Mutations in an antibody Fv against a Phnomibacter copper chaperone

The target is a copper chaperone from Phnomibacter: MKVLYSFLVLLLMTTAAQAQQPKQQRAEIKVPQATCEPCKQIIEQMAPKYVDGLIKINVIFKRGVVQVTWYPDRTNLEEIKTAIANAGFDADDVTANPDTYKKLPACCKKPEATPSPK

The starting Fv, numbered sequentially along each chain, is: VH: EVQLVESGGGLVQPGGSLRLSCAASGFTNRILAMSWVRQAPGKGLEWVATIRLSNGSTYYLDSVKGRFTISRDSSKNTLYLQMNSLRAEDTAVYYCAPLGYSPLDYWGQGTLVTVSS VL: DIQMTQSPSSLSASVGDRVTITCKASQNVGYRLAWYQQKPGKAPKTLIYLAELLQTGVPSRFSGSGSGTDFTLTISSLQPEDFATYFCLQFRSTPWTFGQGTKVEIK

The predicted pose of the binder on its target:
């Protein structure tokens, strides 16, 4: 009985230390360029490379938005938007990296990317 | 056009103090962090301090911790480095830069700090 | 602390050569690595950030690759203006640390 109680107390102490999860935050980011399945794949593959502490990223290309969940002690919304921008996509008020933008598939580019003939 | 202009360097005696400034302009995206980097004459680059602009967190090289303070004035887009208890080994050109957080990772031209008797 | 080791320490090459500089981290830094160019008497200039992303205005002959501990800067066709010293920086863990530099001389 004492040995079982001591073992149970030790387990409770270890699980109590691990049970306290860090806070999580969620946001929805407007990404108007995210209009097709290839855009979803690019954002979901590349953005996590450029930021730590991202838990979940889900592109809803029918609405042009990206849903994100993160640990606020590891990252923040501005860093996540910048990671999406480094993948070539405008993310809310953050402007895309122009070099990665140029490499995007046509369905991921802005509608007026092709200028009229002069 | 993005510009970073450092100022406030000069000659100072050991134990003295100096305040460096870095004026930033022309950034189109929000800057996530700003750093001070130094380079002793004929030597490589050494990171000194960083401030994370999103939350104000500060980080320092161990040899300057307690002597140097990084800060900013967001109303003037200006970064500062307060340097106290200066030592000869602090002699260097000091640069300000975002350091890899942004596609606009530019460097200022530097300001020389000389610590000598 | 994370140590950054660059190879080679120096090299001589001809205009048009492909030049490769490597940087090895003592610990995993993920993609939090940048490459800088510095010419004598001048401030450093950013070439590559987040290991692989080309900085605005940098010629496409420069490229970066790698993740974790092993990183490479490549100049596909060396130009006379590429005579400089090149540094890597890890910015994953404080203290942030630069490599010792690689001096590229044009023959």
């Amino acid at each position: 009985m004492k040995v079982l109680y001591s073992f149970l107390v030790l387990l409770l102490m270890t699980t109590a230390a691990q049970a306290q999860q860090p806070k999580q935050q969620r946001a929805e980011i407007k990404v108007p360029q995210a209009t097709c399945e290839p855009c979803k794949q690019i954002i979901e593959q590349m953005a996590p490379k450029y930021v730590d502490g991202l838990i979940k990223i889900n592109v809803i290309f029918k609405r042009g938005v990206v849903q994100v969940t993160w640990y606020p002690d590891r990252t923040n919304l501005e860093e996540i938007k910048t990671a999406i921008a480094n993948a070539g996509f405008d993310a809310d008020d953050v402007t895309a990296n122009p070099d990665t933008y140029k490499k995007l598939p046509a369905c991921c580019k802005k509608p007026e990317a092709t200028p009229s003939p002069k | 056009e993005v510009q970073l202009v450092e100022s406030g360097g000069g000659l100072v005696q050991p134990g003295g103090s100096l305040r460096l400034s870095c004026a930033a302009s022309g950034f189109t995206n929000r800057i996530l962090a700003m750093s001070w980097v130094r380079q002793a004459p004929g030597k490589g680059l050494e990171w000194v301090a960083t401030i994370r602009l999103s939350n104000g967190s500060t980080y320092y090289l161990d040899s300057v911790k307690g002597r140097f303070t990084i800060s900013r004035d967001s109303s003037k887009n200006t970064l500062y480095l307060q340097m106290n208890s200066l030592r000869a080994e602090d002699t260097a050109v000091y640069y300000c830069a975002p350091l890899g957080y942004s596609p606009l990772d530019y460097w200022g031209q530097g300001t020389l700090v000389t610590v000598s008797s | 602390d994370i140590q950054m080791t660059q190879s080679p320490s120096s090299l001589s090459a001809s205009v048009g050569d492909r030049v490769t500089i490597t940087c090895k981290a003592s610990q995993n830094v993920g993609y939090r690595l940048a490459w800088y160019q510095q010419k004598p008497g001048k401030a450093p200039k950013t070439l590559i950030y987040l290991a692989e992303l080309l900085q605005t205005g940098v010629p496409s002959r420069f490229s970066g690759s790698g993740s974790g501990t092993d990183f490479t800067l490549t100049i596909s066709s060396l130009q006379p203006e590429d005579f400089a010293t090149y540094f890597c920086l890890q910015f994953r863990s404080t203290p942030w640390t630069f490599g010792q530099g690689t001096k590229v001389e044009i023959k």

Every structure and effect described here is a prediction, and none rests on a binding measurement.

The first design makes the mutation light Leu54Met, at a CDR-L2 position with no lasting hold on the target. Predicted affinity is essentially unchanged. Methionine finds no partner either, and the starting Fv remains the parent sequence, the best so far and the basis for each comparison.

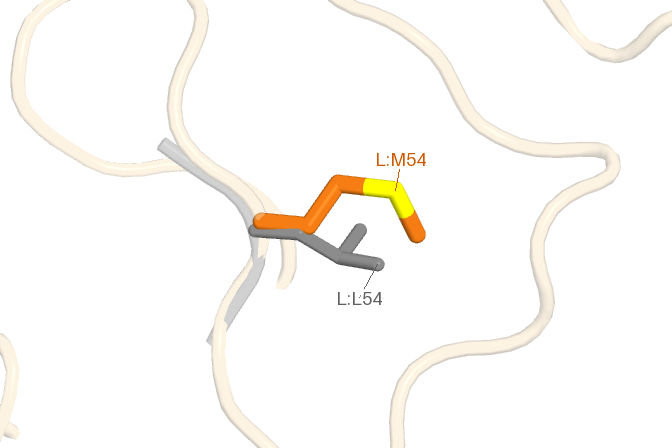
Light Leu54Met, with no target residue near enough to draw; close-ups show old side chains in gray, new ones in orange and target residues in blue. These views use one predicted model apiece and draw its polar contacts as dashes; only those that persist from model to model count as bonds in the text.

Light Leu53Val shortens a CDR-L2 side chain resting against target Tyr50 and Asn86. The mutation is predicted to be tolerated, without gain, and is not kept. Valine loses both contacts, but light Tyr49 now meets target Tyr50 and light Thr56 meets target Asp99, which may compensate.

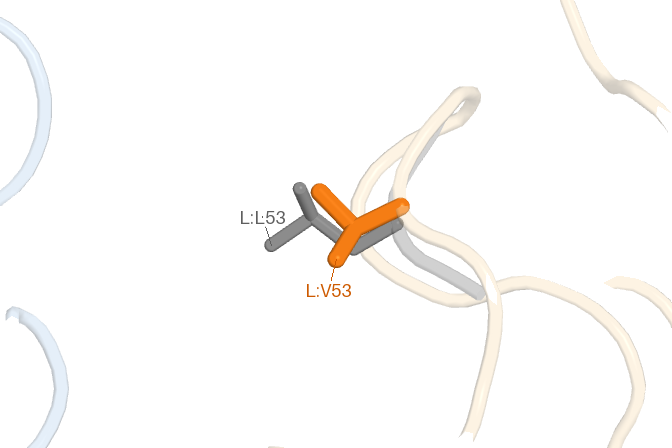
Light Leu53Val, with no target residue in drawing range.

Heavy Ser54Val, in CDR-H2, replaces a serine hydrogen-bonded to target Asn76. Predicted affinity falls sharply. Valine lies against target Glu78 instead, probably a poor exchange because it puts a nonpolar group beside a carboxylate and offers no hydroxyl.

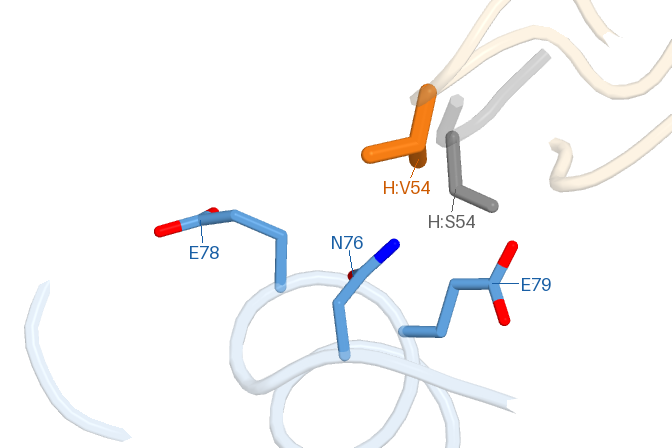
Heavy Ser54Val with target Asn76, Glu78 and Glu79.

The next design pairs heavy Arg52Asp with light Arg32Val. The heavy arginine forms a salt bridge with target Glu79 and a hydrogen bond to the Arg74 backbone, while the light one touches target Asp52. The pair is strongly disfavored by the calculation, which yields no reliable binding arrangement. Removing two positive charges and adding a negative one plausibly suits this acidic surface badly, though the two effects cannot be separated.

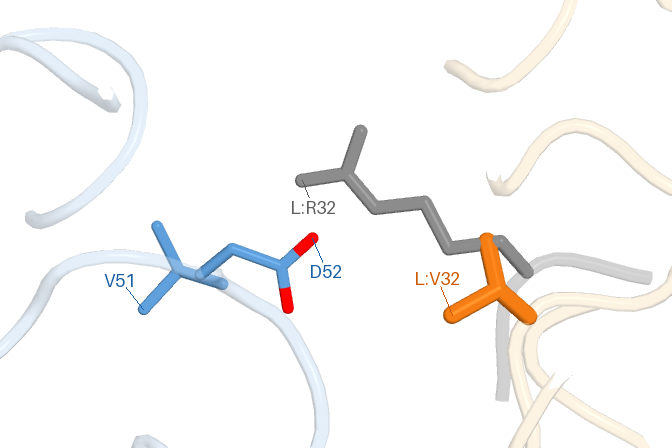
Light Arg32Val with target Val51 and Asp52.

Heavy Leu32Tyr enlarges a CDR-H1 residue lying against target Glu79 and Thr82. This design is a better predicted binder and becomes the parent sequence. Tyrosine keeps the Thr82 contact, and the Fv shifts on the target. Heavy Ser54 trades target Asn76 for a hydrogen bond to Glu78, and heavy Arg52 releases Glu79. Heavy Tyr101 gains contact with target Asn86 and a hydrogen bond to the Thr95 backbone. The benefit may therefore come from reseating the interface more than from the ring itself.

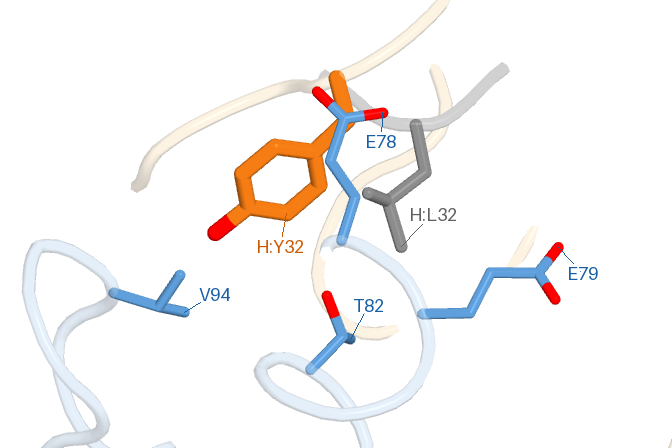
Heavy Leu32Tyr with target Glu78, Glu79, Thr82 and Val94.

Light Tyr31Phe removes the hydroxyl from a CDR-L1 ring that leans on target Lys49. Predicted affinity holds level, and the parent sequence stays. Phenylalanine makes the same contact, suggesting that the ring is what matters here.

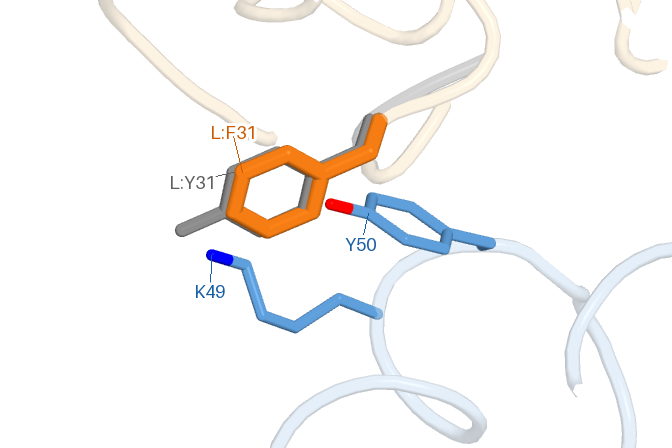
Light Tyr31Phe with target Lys49 and Tyr50.

Light Arg32Phe/Thr56Glu alters two polar contacts. In the shifted complex, Arg32 pairs with target Glu79 and hydrogen-bonds to the Tyr50 backbone, while Thr56 hydrogen-bonds to target Asp99. The combination is predicted to be highly damaging. Phenylalanine touches target Tyr50 and Val51 but cannot make arginine's bonds, and glutamate puts a negative charge near Asp99. Either could be costly, and heavy Arg52 regaining its bridge to target Glu79 does not make up the difference.

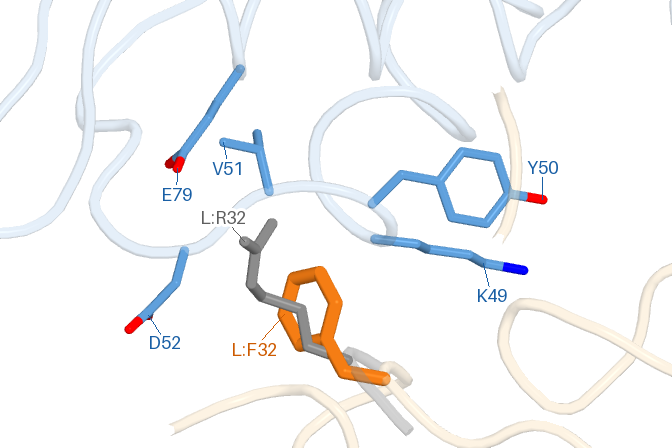
Light Arg32Phe with target Lys49, Tyr50, Val51, Asp52 and Glu79.

Heavy Tyr101Leu, in CDR-H3, comes together with light Leu54Met. The tyrosine covers target Asn86 and the stretch from Thr95 to Pro98, hydrogen-bonding to the Thr95 and Ala96 backbone; the light leucine only grazes target Asp99. Predicted affinity rises, and both mutations enter the parent sequence. Leu101 retains contact with target Asn86 and Asn97, along with the main-chain hydrogen bond to Asn86. Heavy Asn29 now engages target Thr95, and light Tyr49 bonds to Asn86, although light Thr56 lets go of Asp99. Met54 stays peripheral and was neutral earlier, so the smaller residue at 101 may be making room for its neighbors, but it is never tested alone.

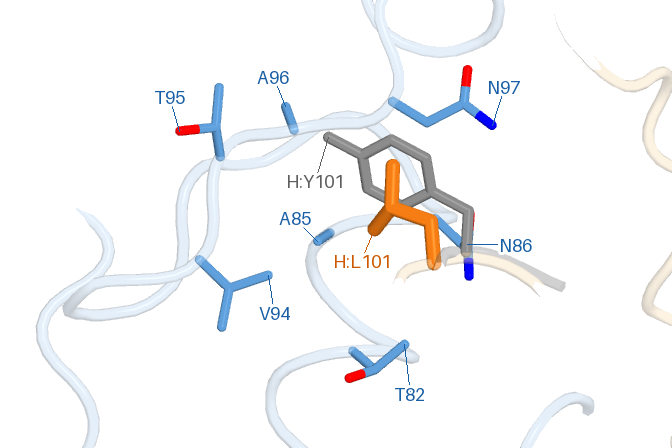
Heavy Tyr101Leu with target Thr82, Ala85, Asn86 and Val94 through Asn97.

Heavy Tyr32Leu restores the original residue where tyrosine now sits against target Glu78 and Glu79. The result is a poorer predicted binder. Leucine touches both glutamates and Thr82, and heavy Ser54 regains target Asn76. However, heavy Arg52 loses its contacts with target Asn76 and Glu78, and heavy Arg30 no longer rests against Asp93. This supports the idea that tyrosine helps position the surrounding loops.

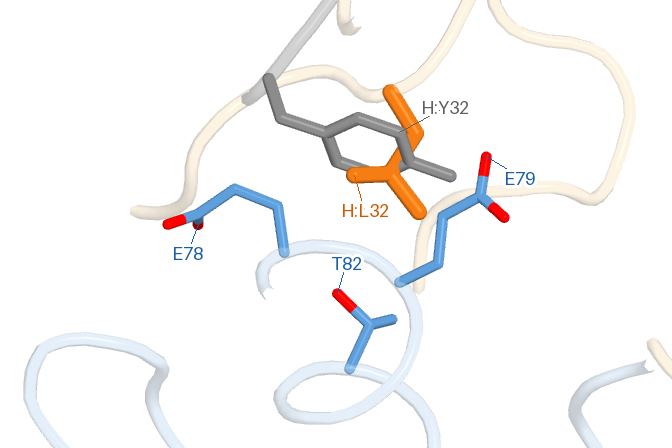
Heavy Tyr32Leu with target Glu78, Glu79 and Thr82.

Light Tyr31Phe/Leu50Ile changes the ring on target Lys49 and a CDR-L2 leucine touching target Tyr50 and Asn86. Predicted affinity falls steeply. Phe31 leaves Lys49, Ile50 keeps only Tyr50, and heavy Asn29 and Arg52 lose contacts too. Since Tyr31Phe was tolerated in an earlier parent sequence, isoleucine's branching near the backbone is a plausible cause, though a joint effect remains possible.

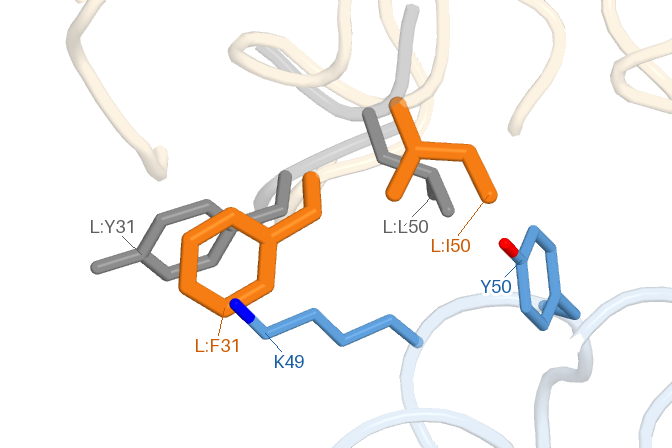
Light Tyr31Phe/Leu50Ile with target Lys49 and Tyr50.

Light Leu53Phe puts an aromatic ring in place of the leucine between target Tyr50 and Asn86. The calculation disfavors it by a wide margin. The ring keeps Tyr50 but reaches Thr100 instead of Asn86, while heavy Asn29 loses target Thr95 and heavy Arg52 loses its bridge to Glu78. The extra bulk seems to disturb the fit across both chains.

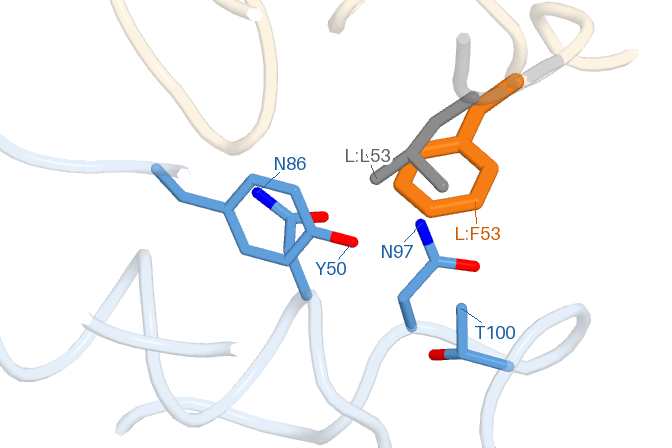
Light Leu53Phe with target Tyr50, Asn86, Asn97 and Thr100.

Heavy Gly100Asn adds a side chain where CDR-H3 just brushes target Thr82. This is a much poorer predicted binder. Asparagine finds no consistent partner, and contacts from heavy Asn29 to target Thr95 and heavy Arg30 to Asp93 are lost. Glycine's small size or backbone freedom may be needed to seat the loop.

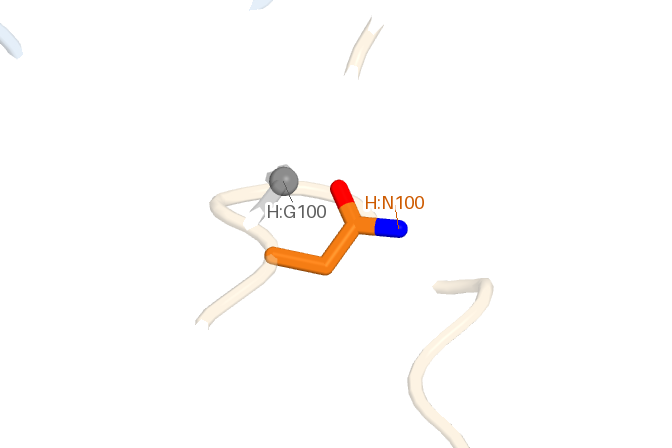
Heavy Gly100Asn, with no target residue close enough to show.

Heavy Leu101Arg replaces the leucine against target Asn86 and Asn97 with a long, charged residue. Predicted affinity falls markedly. Arginine keeps the main-chain bond to Asn86 and the Asn97 contact and, like the earlier tyrosine, hydrogen-bonds to the target's Thr95 and Ala96 backbone. Heavy Asn29 loses Thr95, and heavy Arg30 no longer lies against target Asp93. Long side chains here appear to compete with CDR-H1 for the same target loop.

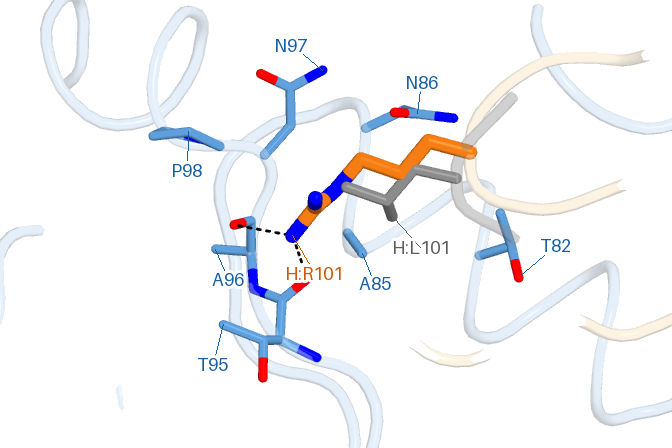
Heavy Leu101Arg with target Thr82, Ala85, Asn86 and Thr95 through Pro98.

Light Glu52Val/Arg92Tyr removes two charges. Glu52 forms a salt bridge with target Lys49 and a hydrogen bond with Tyr50, while Arg92, in CDR-L3, pairs with target Asp52 despite lying near the like-charged Arg74. The pair is predicted to be severely damaging, and no dependable complex emerges. Losing both salt bridges is a likely explanation, with the share of each unknown.

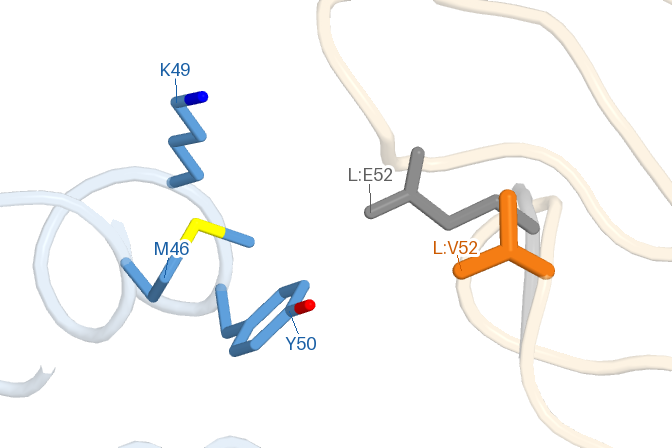
Light Glu52Val with target Met46, Lys49 and Tyr50.

Light Leu53Asn makes the residue against target Tyr50 and Asn86 polar at similar size. The design is a far poorer predicted binder. Asparagine holds no lasting contact, and the Fv adopts a different orientation. Taken with valine and phenylalanine, this suggests a preference for a modest aliphatic side chain, although valine was tried in an earlier parent sequence.

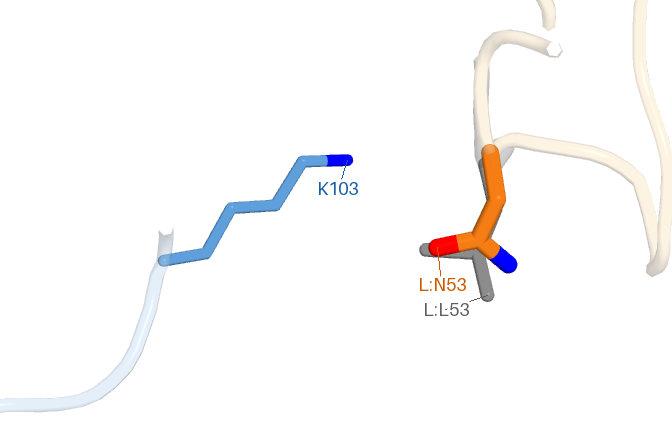
Light Leu53Asn with target Lys103.

Light Gly30Arg places a long, positive side chain at a CDR-L1 position with no regular target contact. The mutation is predicted to be advantageous and is kept. Arginine forms a salt bridge with target Asp52 and hydrogen bonds to the backbone of Pro48 and Val51. Its guanidinium group probably suits this spot, where a helix ends, because it can serve a carboxylate and backbone carbonyls together.

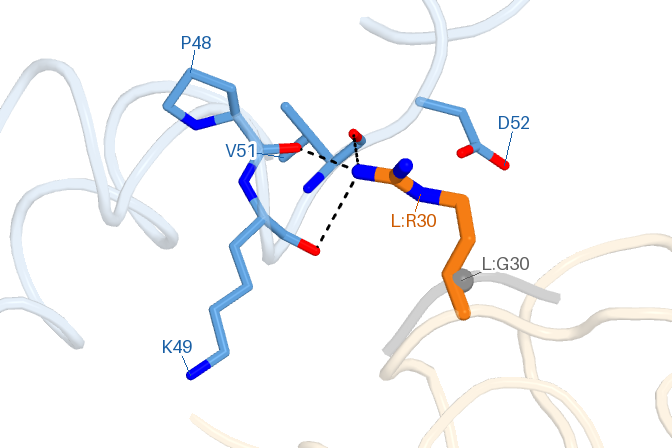
Light Gly30Arg with target Pro48, Lys49, Val51 and Asp52.

That design is the best overall. It carries heavy Leu32Tyr/Tyr101Leu and light Gly30Arg/Leu54Met, and is a far better predicted binder than the starting Fv, with a confidently modelled interface: VH: EVQLVESGGGLVQPGGSLRLSCAASGFTNRIYAMSWVRQAPGKGLEWVATIRLSNGSTYYLDSVKGRFTISRDSSKNTLYLQMNSLRAEDTAVYYCAPLGLSPLDYWGQGTLVTVSS VL: DIQMTQSPSSLSASVGDRVTITCKASQNVRYRLAWYQQKPGKAPKTLIYLAELMQTGVPSRFSGSGSGTDFTLTISSLQPEDFATYFCLQFRSTPWTFGQGTKVEIK

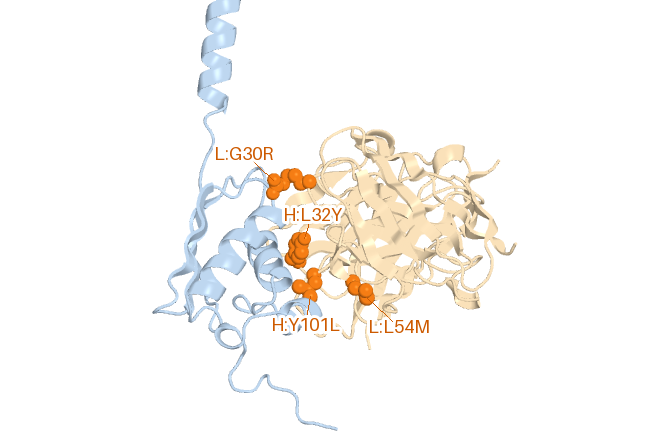
The final complex, with the target in pale blue, the Fv in pale orange and the side chains that differ from the start as orange spheres.

The predictions favor a binder that meets this target's acidic residues with arginine: light 30 and 92 at Asp52, light 32 at Glu79, heavy 52 at Glu78 and heavy 30 at Asp93. Target Lys49 is met by glutamate at light 52 and an aromatic ring at light 31. Around target Tyr50 and Asn86, the calculation favors leucines at light 50 and 53 and heavy 101, with light Tyr49 hydrogen-bonding to Asn86 and Asn97. Beside target Glu78, it favors tyrosine at heavy 32 and serine at heavy 54. Glycine at heavy 100 and a compact residue at heavy 101 seem to leave heavy Asn29 free to hold target Thr95, while light 54 appears to matter little.

The predictions argue against an aromatic or polar residue at light 53, valine at heavy 54, and asparagine at heavy 100 or arginine at heavy 101. On the less direct evidence of paired mutations, they also discourage removing salt bridges, placing isoleucine at light 50, and bringing a negative charge near target Asp99.